# Mutating a minibinder against a ThsB TIR-like protein

A tyrosine on a helix of the target stood out at this site, with leucine, tyrosine, arginine and phenylalanine side chains from the starting binder gathered around it. The target was the Thoeris protein ThsB TIR-like domain-containing protein from Mycoplasmopsis columbina SF7, and the binder was a 65-residue minibinder. All structures and outcomes here were computed, and none was checked at the bench.

Target sequence: MSKTKYFLSYSHEHENKDKIQKIQETMKNWGHAINLSEREDKSKYNDETIWNYLKERISDSSLTILLYSEDLEERNKYKIEPSNNFRNSGWIYNEISASLRDWKDNRINALICVIDEKIENDFFYHDTIRTYKLPQILYKNEEYIVFAKYSKFINDNNYLDEKIKEALKNRKEQIEKNKFNINYELHRKRW

Starting binder: KRIKKEDAKTKQSYIIYLLDNALYSVRKLQYYYIDNGMDGSIEGKILIEIFDILEKALEEAIKNE

Backbone model:
Amino acid sequence: MSKTKYFLSYSHEHENKDKIQKIQETMKNWGHAINLSEREDKSKYNDETIWNYLKERISDSSLTILLYSEDLEERNKYKIEPSNNFRNSGWIYNEISASLRDWKDNRINALICVIDEKIENDFFYHDTIRTYKLPQILYKNEEYIVFAKYSKFINDNNYLDEKIKEALKNRKEQIEKNKFNINYELHRKRW
Amino acid sequence: KRIKKEDAKTKQSYIIYLLDNALYSVRKLQYYYIDNGMDGSIEGKILIEIFDILEKALEEAIKNE
């Protein structure tokens, strides 16, 4: 069985470390994934070098997993613009945009947006995600992106399997049928 | 994602469904204003307030379910 190469997109705030480790353990225990997300001393690179690095890492994967953490929601709630400074939410926007971009030699990535358990109840009504509360790039691509509750993603093997398979199916249908209206450069305007 | 009408089986969940869909319509309009450089207009600022009021109404409706 072929393995799925994946890239983790997350805020490097200290409070997210344990959640990221649990996601990595969950993906390892799923047994069909290869983690491309290790090692990230990005502070020494200029913006052009960092962008090329992200393009290479994302182009080498077929799946991006985003942790939409409480600190990212705080930035979204106060409409703080993405920063071009290496370690801020602007990097995550670039990672999402790069994941949704259709590359000549490596097609669009599947994208799973995992909602932090601390804010799950703010974003889900039962099993339905309220995407109007999310950043524009996630909202406008809501039909392509698969959204998941962190608590179920790490604790329920059937839920995990269903989410990954749905995300990979969406990717396949986009590549083969151009099924979705993908919007990867939306964060040009203030707000 | 929009709540579906067929999933709104009670009076309270129907209210939630309607408020949820209204919020999607307002957010869509807000982004149209942003995309066209109109978000600083009086109308654009009013849309922010409308969204906030509707969101509070929805949150209260969910609490009452």

That target residue was Tyr132, met by Leu23, Tyr24 and Arg27 from the binder's first helix and Phe51 from its second. Target Tyr125 and Tyr139 offered further packing surfaces, while target Lys133 and Lys140 paired with binder Glu55 and Asp35, respectively. Each mutant was made from the running best, initially the starting binder.

## 1. Asp39 to Glu

Mutating Asp39 to Glu probably left binding just as tight, according to the prediction. This loop position had no stable target contact. The longer glutamate came near target Glu81, but the like charges carried no evident cost.

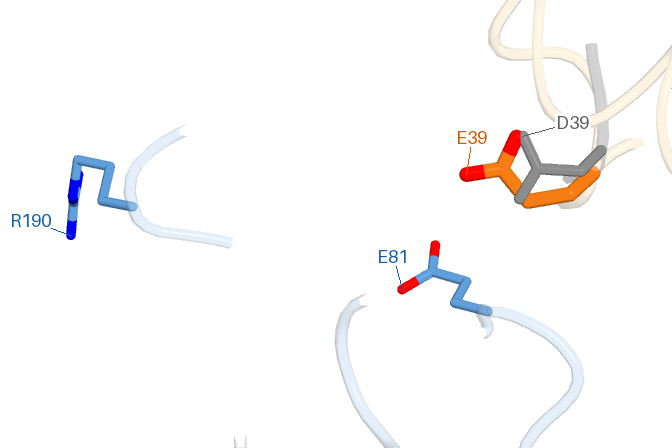
Asp39 to Glu near target Glu81 and Arg190, with the old side chain gray, the new one orange and target residues blue. The close-ups each come from a single predicted structure, whose polar contacts are dashed; the description keeps to bonds found in a majority of the models.

## 2. Tyr32 to Phe

The Tyr32 to Phe mutant was predicted to behave like the running best. Neither ring at this first-helix position engaged the target consistently, so the hydroxyl seemed dispensable.

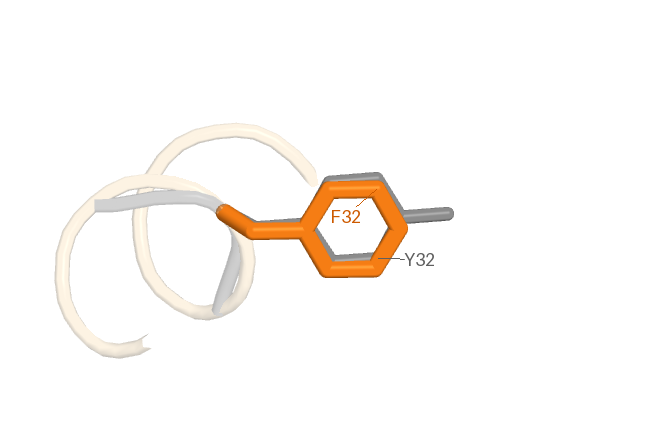
Tyr32 to Phe, with no target residue near enough to draw.

## 3. Leu23 to Trp

The Leu23 to Trp mutant showed greatly reduced predicted binding. Leucine had rested against target Tyr132, whereas the mutant could not be placed reliably on the target. The bulky indole may not have fitted, though there was no trustworthy structure to confirm that.

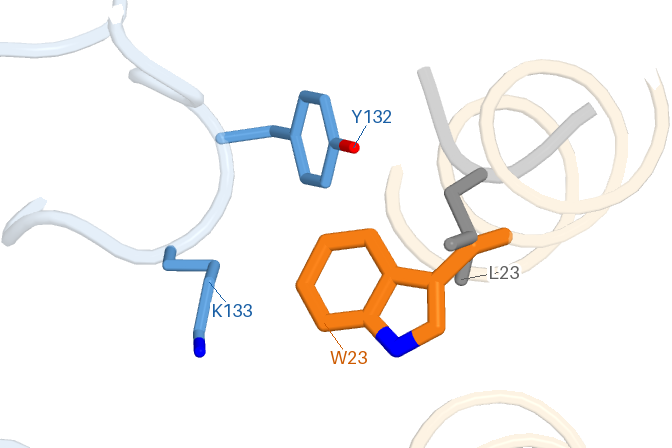
Leu23 to Trp beside target Tyr132 and Lys133.

## 4. Ile16 to Asn

Modelling Ile16 to Asn suggested unchanged binding. Both side chains lay against target Tyr125 from the first helix, and asparagine added a hydrogen bond to it, while binder Glu65 gained one to target His126. These polar gains may only have balanced the loss of hydrophobic surface.

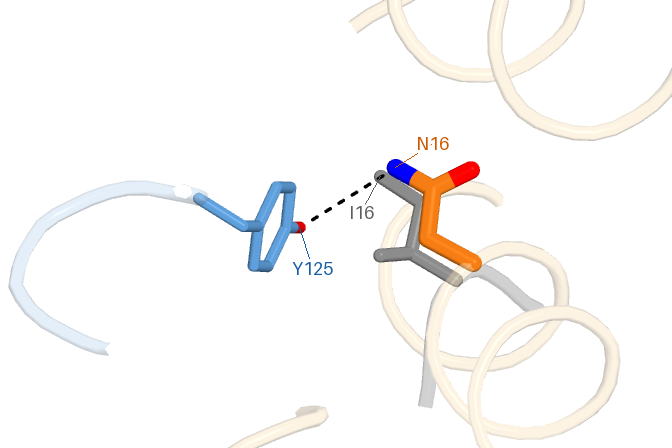
Ile16 to Asn beside target Tyr125.

## 5. Gln30 to Val

Gln30 to Val probably loosened binding, going by the prediction. Neither residue held a target contact, and small rearrangements elsewhere gave no clear explanation. Valine's low helix propensity might have unsettled the first helix.

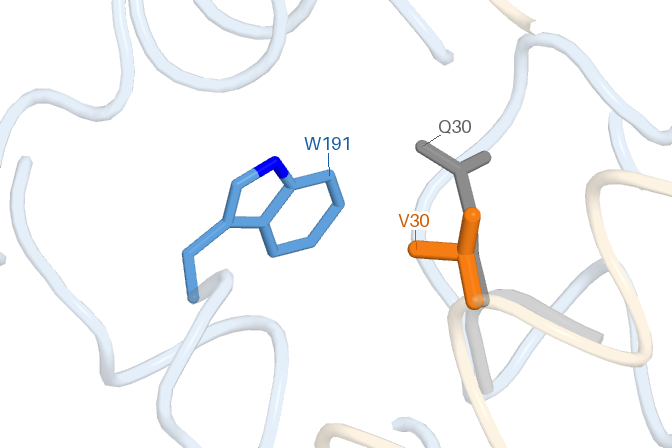
Gln30 to Val near target Trp191.

## 6. Arg27 to Trp

The Arg27 to Trp mutant came out as a weaker predicted binder. Tryptophan still packed against target Tyr132 and Tyr139 but lost arginine's hydrogen bond to the Tyr132 backbone. The salt bridge from binder Asp35 to target Lys140 also disappeared. Packing alone apparently could not replace arginine's long, hydrogen-donating side chain.

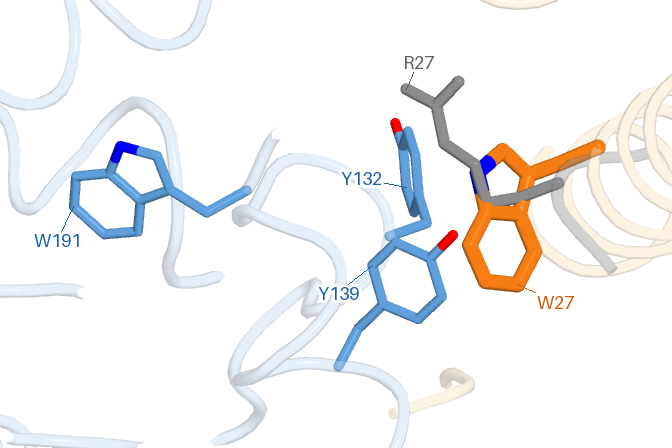
Arg27 to Trp with target Tyr132, Tyr139 and Trp191.

## 7. Ile34 to Phe

The Ile34 to Phe mutant showed essentially unchanged computed binding. Isoleucine, on the first helix, had only grazed target Arg190. Phenylalanine settled against target Pro82, but the new contact brought no clear benefit.

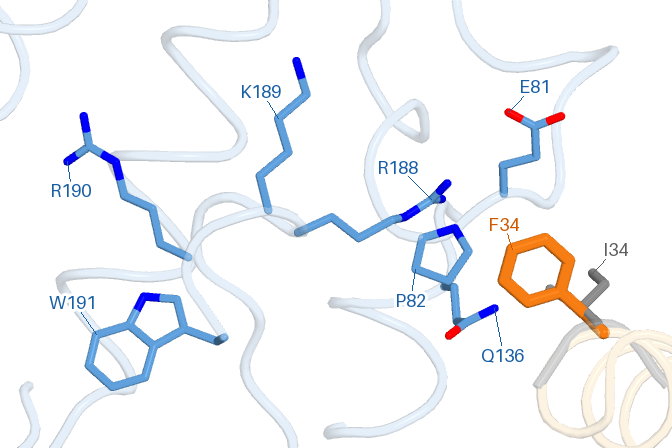
Ile34 to Phe among target residues including Pro82, Arg188 and Arg190.

## 8. Arg27 to His

Modelling Arg27 to His pointed to poorer binding. Like tryptophan, histidine kept the packing against target Tyr132 and Tyr139 but missed the backbone hydrogen bond, strengthening the inference that this bond mattered. Binder Glu55 also lost its salt bridge to target Lys133.

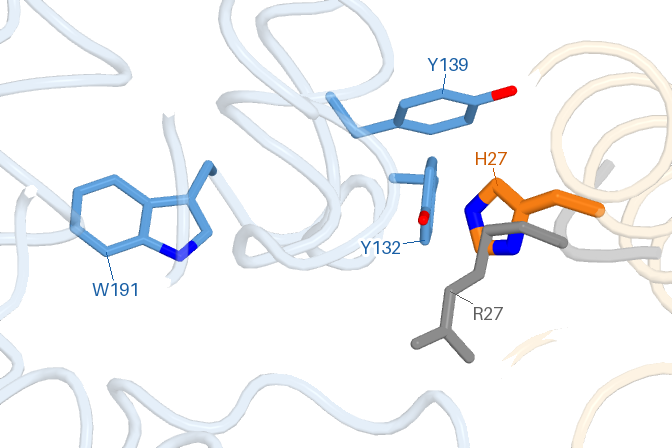
Arg27 to His with target Tyr132, Tyr139 and Trp191.

## 9. Glu55 to Asp

Glu55 to Asp was predicted to tighten binding, and this mutant became the running best. From the second helix, glutamate had paired only with target Lys133, whereas aspartate also engaged target Arg130. The binder shifted, bringing its Asp20 into a salt bridge with Arg130 and moving its Lys1 backbone pairing from target Ile129 to Thr131. The shorter acid seemingly suited this basic patch, although the shift may have contributed too.

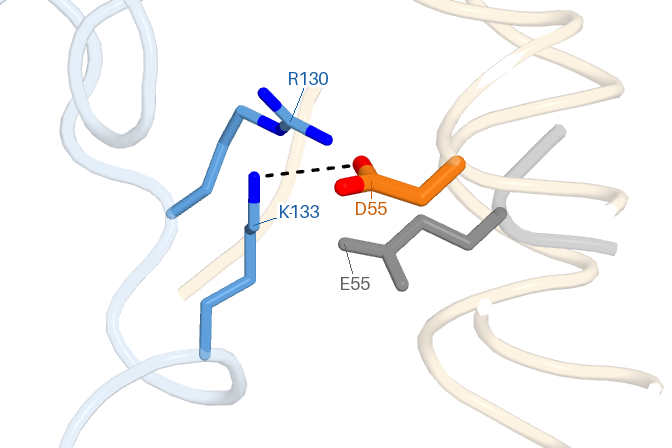
Glu55 to Asp with target Arg130 and Lys133.

## 10. Lys1 to Ala and Gln30 to Leu

The mutant combining Lys1 to Ala with Gln30 to Leu behaved as a severely compromised binder in the prediction. At the N-terminus, alanine kept backbone hydrogen bonds to target Thr131 and Glu142 but lost lysine's packing against them and Ile129. Leu30 made no lasting contact where glutamine had brushed target Ile80, and binder Asp20 let go of target Arg130 and Tyr132. Losing lysine was a plausible cause, but neither mutation was tested alone.

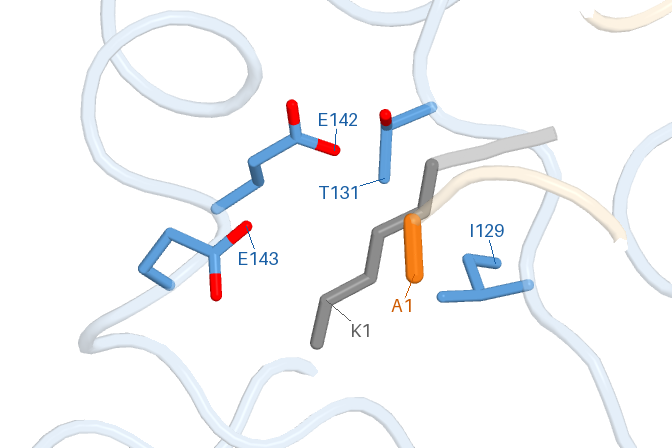
Lys1 to Ala with target Ile129, Thr131, Glu142 and Glu143.

## 11. Tyr31 to Phe

The Tyr31 to Phe mutant showed improved predicted binding, and Phe31 was carried forward with Asp55. This first-helix ring stayed against target Gln136 and Tyr139 while giving up a hydrogen bond to the backbone of target Leu134. The contacts did not explain the gain, but burying the hydroxyl may have cost more than its bond repaid.

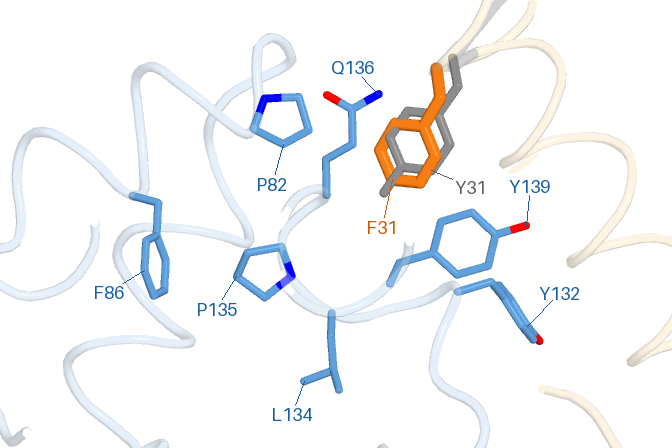
Tyr31 to Phe among target residues including Leu134, Gln136 and Tyr139.

## 12. Glu59 to Asp

Calculations on Glu59 to Asp suggested poorer binding. Aspartate gave this previously unengaged second-helix position a salt bridge to target Arg130. However, binder Lys1 moved its backbone pairing from target Thr131 to Ile129, and binder Arg2 came off target Tyr132, changes that may have outweighed the new bridge.

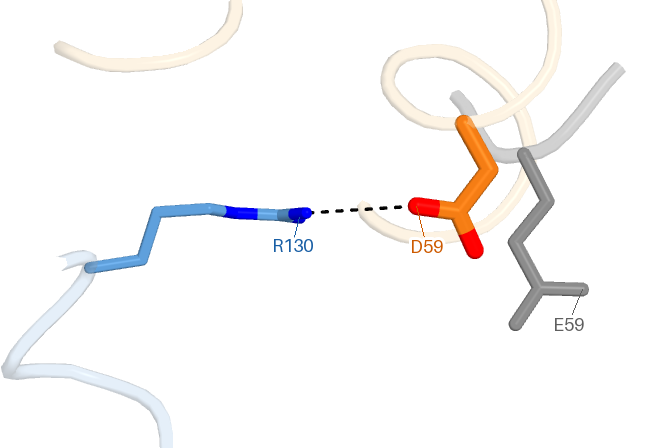
Glu59 to Asp beside target Arg130.

## 13. Phe31 to Met

Phe31 to Met probably left the modelled binder holding less tightly. Methionine still touched target Gln136 and Tyr139, but binder Asp35 lost a hydrogen bond to Gln136. A flat, rigid ring presumably fitted this surface better than a flexible chain.

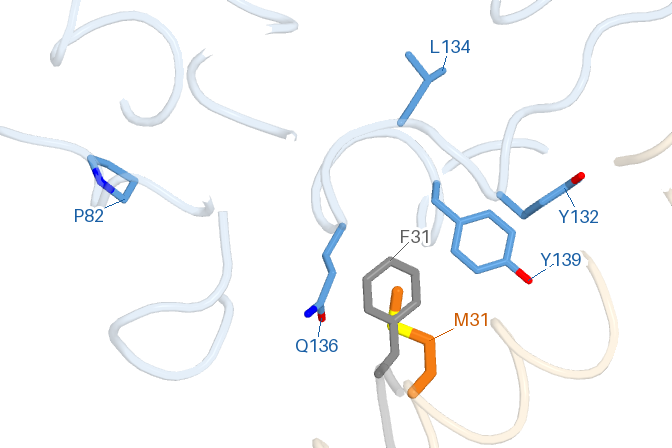
Phe31 to Met among target residues including Gln136 and Tyr139.

## 14. Phe51 to Val

The Phe51 to Val mutant was computed to be a poorer binder. Phenylalanine had leaned on target Tyr132, and valine, apparently too short, made no persistent contact. New hydrogen bonds from binder Arg27 to target Asn76 and Leu134 did not compensate.

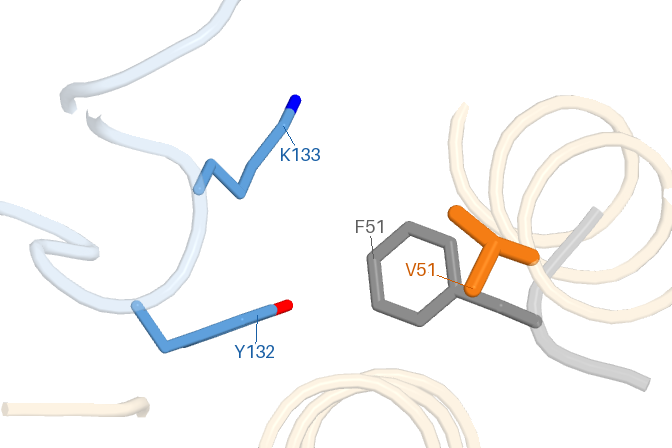
Phe51 to Val with target Tyr132 and Lys133.

## 15. Glu59 to Asp and Glu65 to Asp

The mutant with Glu59 to Asp and Glu65 to Asp showed reduced predicted binding. Asp59 again bridged to target Arg130, with similar rearrangements at the binder's N-terminus. At the C-terminus, Asp65 kept the hydrogen bond to target Tyr125 but lost glutamate's packing against it, and offered no rescue.

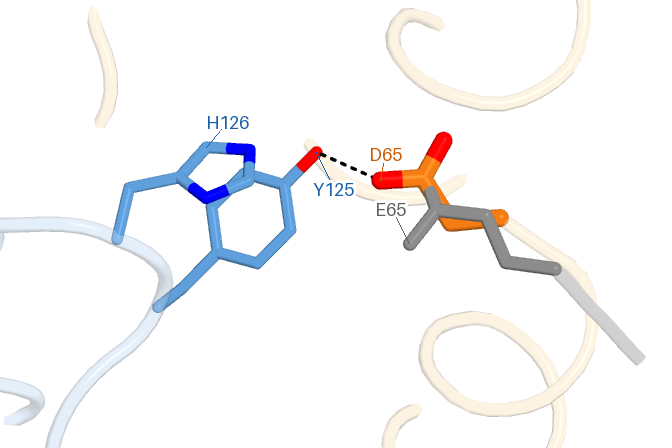
Glu65 to Asp with target Tyr125 and His126.

## 16. Lys28 to Asp and Glu59 to Asp

Modelling Lys28 to Asp with Glu59 to Asp suggested better binding, and both joined the running best. On the first helix, lysine had only skimmed target Tyr139, whereas Asp28 packed against it and formed a hydrogen bond, as suits a carboxylate beside a tyrosine. Asp59 paired with target Arg130, the binder shifted, and its Tyr24 gained hydrogen bonds to target Thr131. Since Asp59 alone had hurt, Asp28 appeared to make the difference, though whether it needed Asp59 was untested.

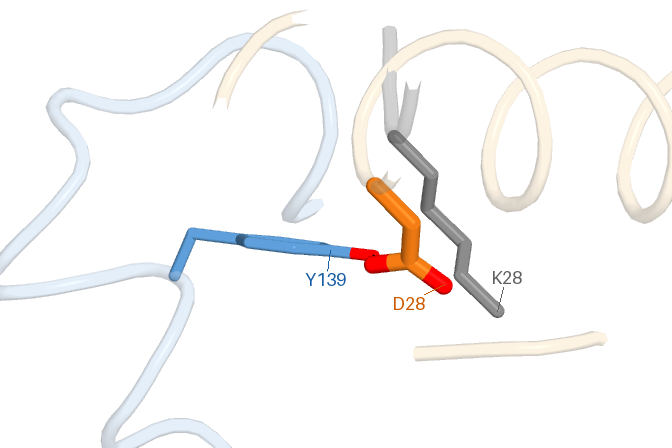
Lys28 to Asp beside target Tyr139.

## 17. Asp55 to Glu

Reverting Asp55 to Glu probably left predicted binding just as tight, so Asp55 stayed. Glutamate kept the salt bridge to target Lys133 but lost the one to Arg130. Aspartate's earlier advantage may have faded because binder Asp59 now also engaged that arginine.

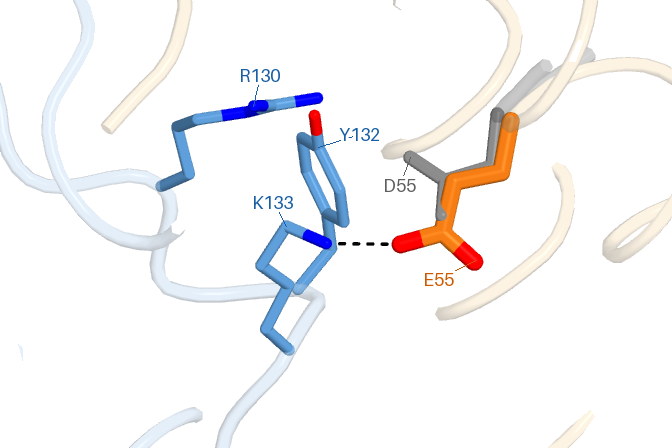
Asp55 to Glu with target Arg130, Tyr132 and Lys133.

## 18. Asp20 to Ala and Asp59 to Asn

The mutant with Asp20 to Ala and Asp59 to Asn matched the running best in predicted binding and was not kept. Asp20, on the first helix, by then had only marginal contact with target Tyr132, so alanine sacrificed little. Asn59 replaced the salt bridge to target Arg130 with a hydrogen bond, perhaps enough with binder Asp55 nearby.

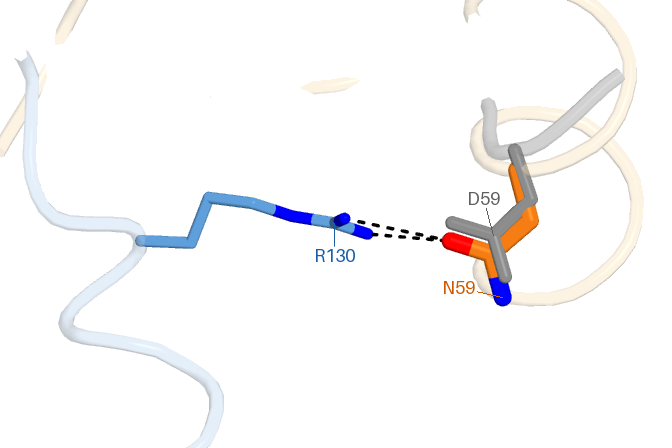
Asp59 to Asn beside target Arg130.

## The final design and what this target wants

The overall best was mutant 16, carrying Lys28 to Asp, Tyr31 to Phe, Glu55 to Asp and Glu59 to Asp. It was predicted to bind far better than the start, with a confidently modelled interface.

Final binder: KRIKKEDAKTKQSYIIYLLDNALYSVRDLQFYYIDNGMDGSIEGKILIEIFDILDKALDEAIKNE

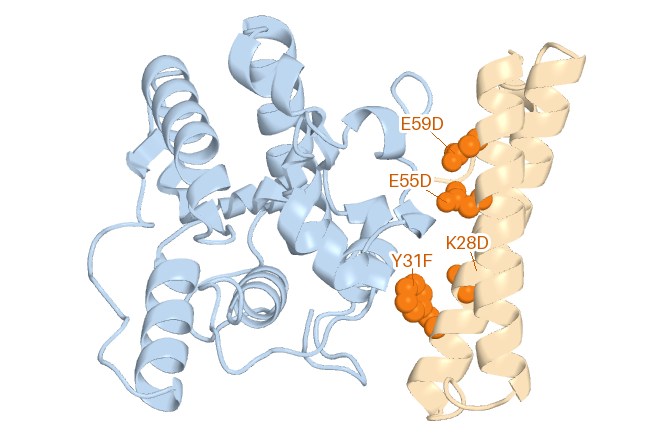
The final complex, with the target pale blue, the binder pale orange and side chains that differ from the start as orange spheres.

The predictions favored surrounding target Tyr132 with a moderately sized hydrophobe at binder position 23, an aromatic ring at 51 and an arginine at 27 that also reached the backbone. Around target Tyr139, they favored phenylalanine at binder position 31 and aspartate at 28, at least alongside Asp59. Target Arg130 and Lys133 were best met by acidic side chains, with some apparent redundancy between binder positions 55 and 59. Binder Lys1 and Tyr24 held the region around target Thr131, although neither was tested alone, and position 16 accepted either isoleucine or asparagine against target Tyr125.

The predictions disfavored tryptophan at binder position 23, aromatic replacements for Arg27, valine at 30 or 51, methionine at 31, and Asp59 without Asp28. An added contact was not enough by itself, and had to be weighed against what moved elsewhere in the interface.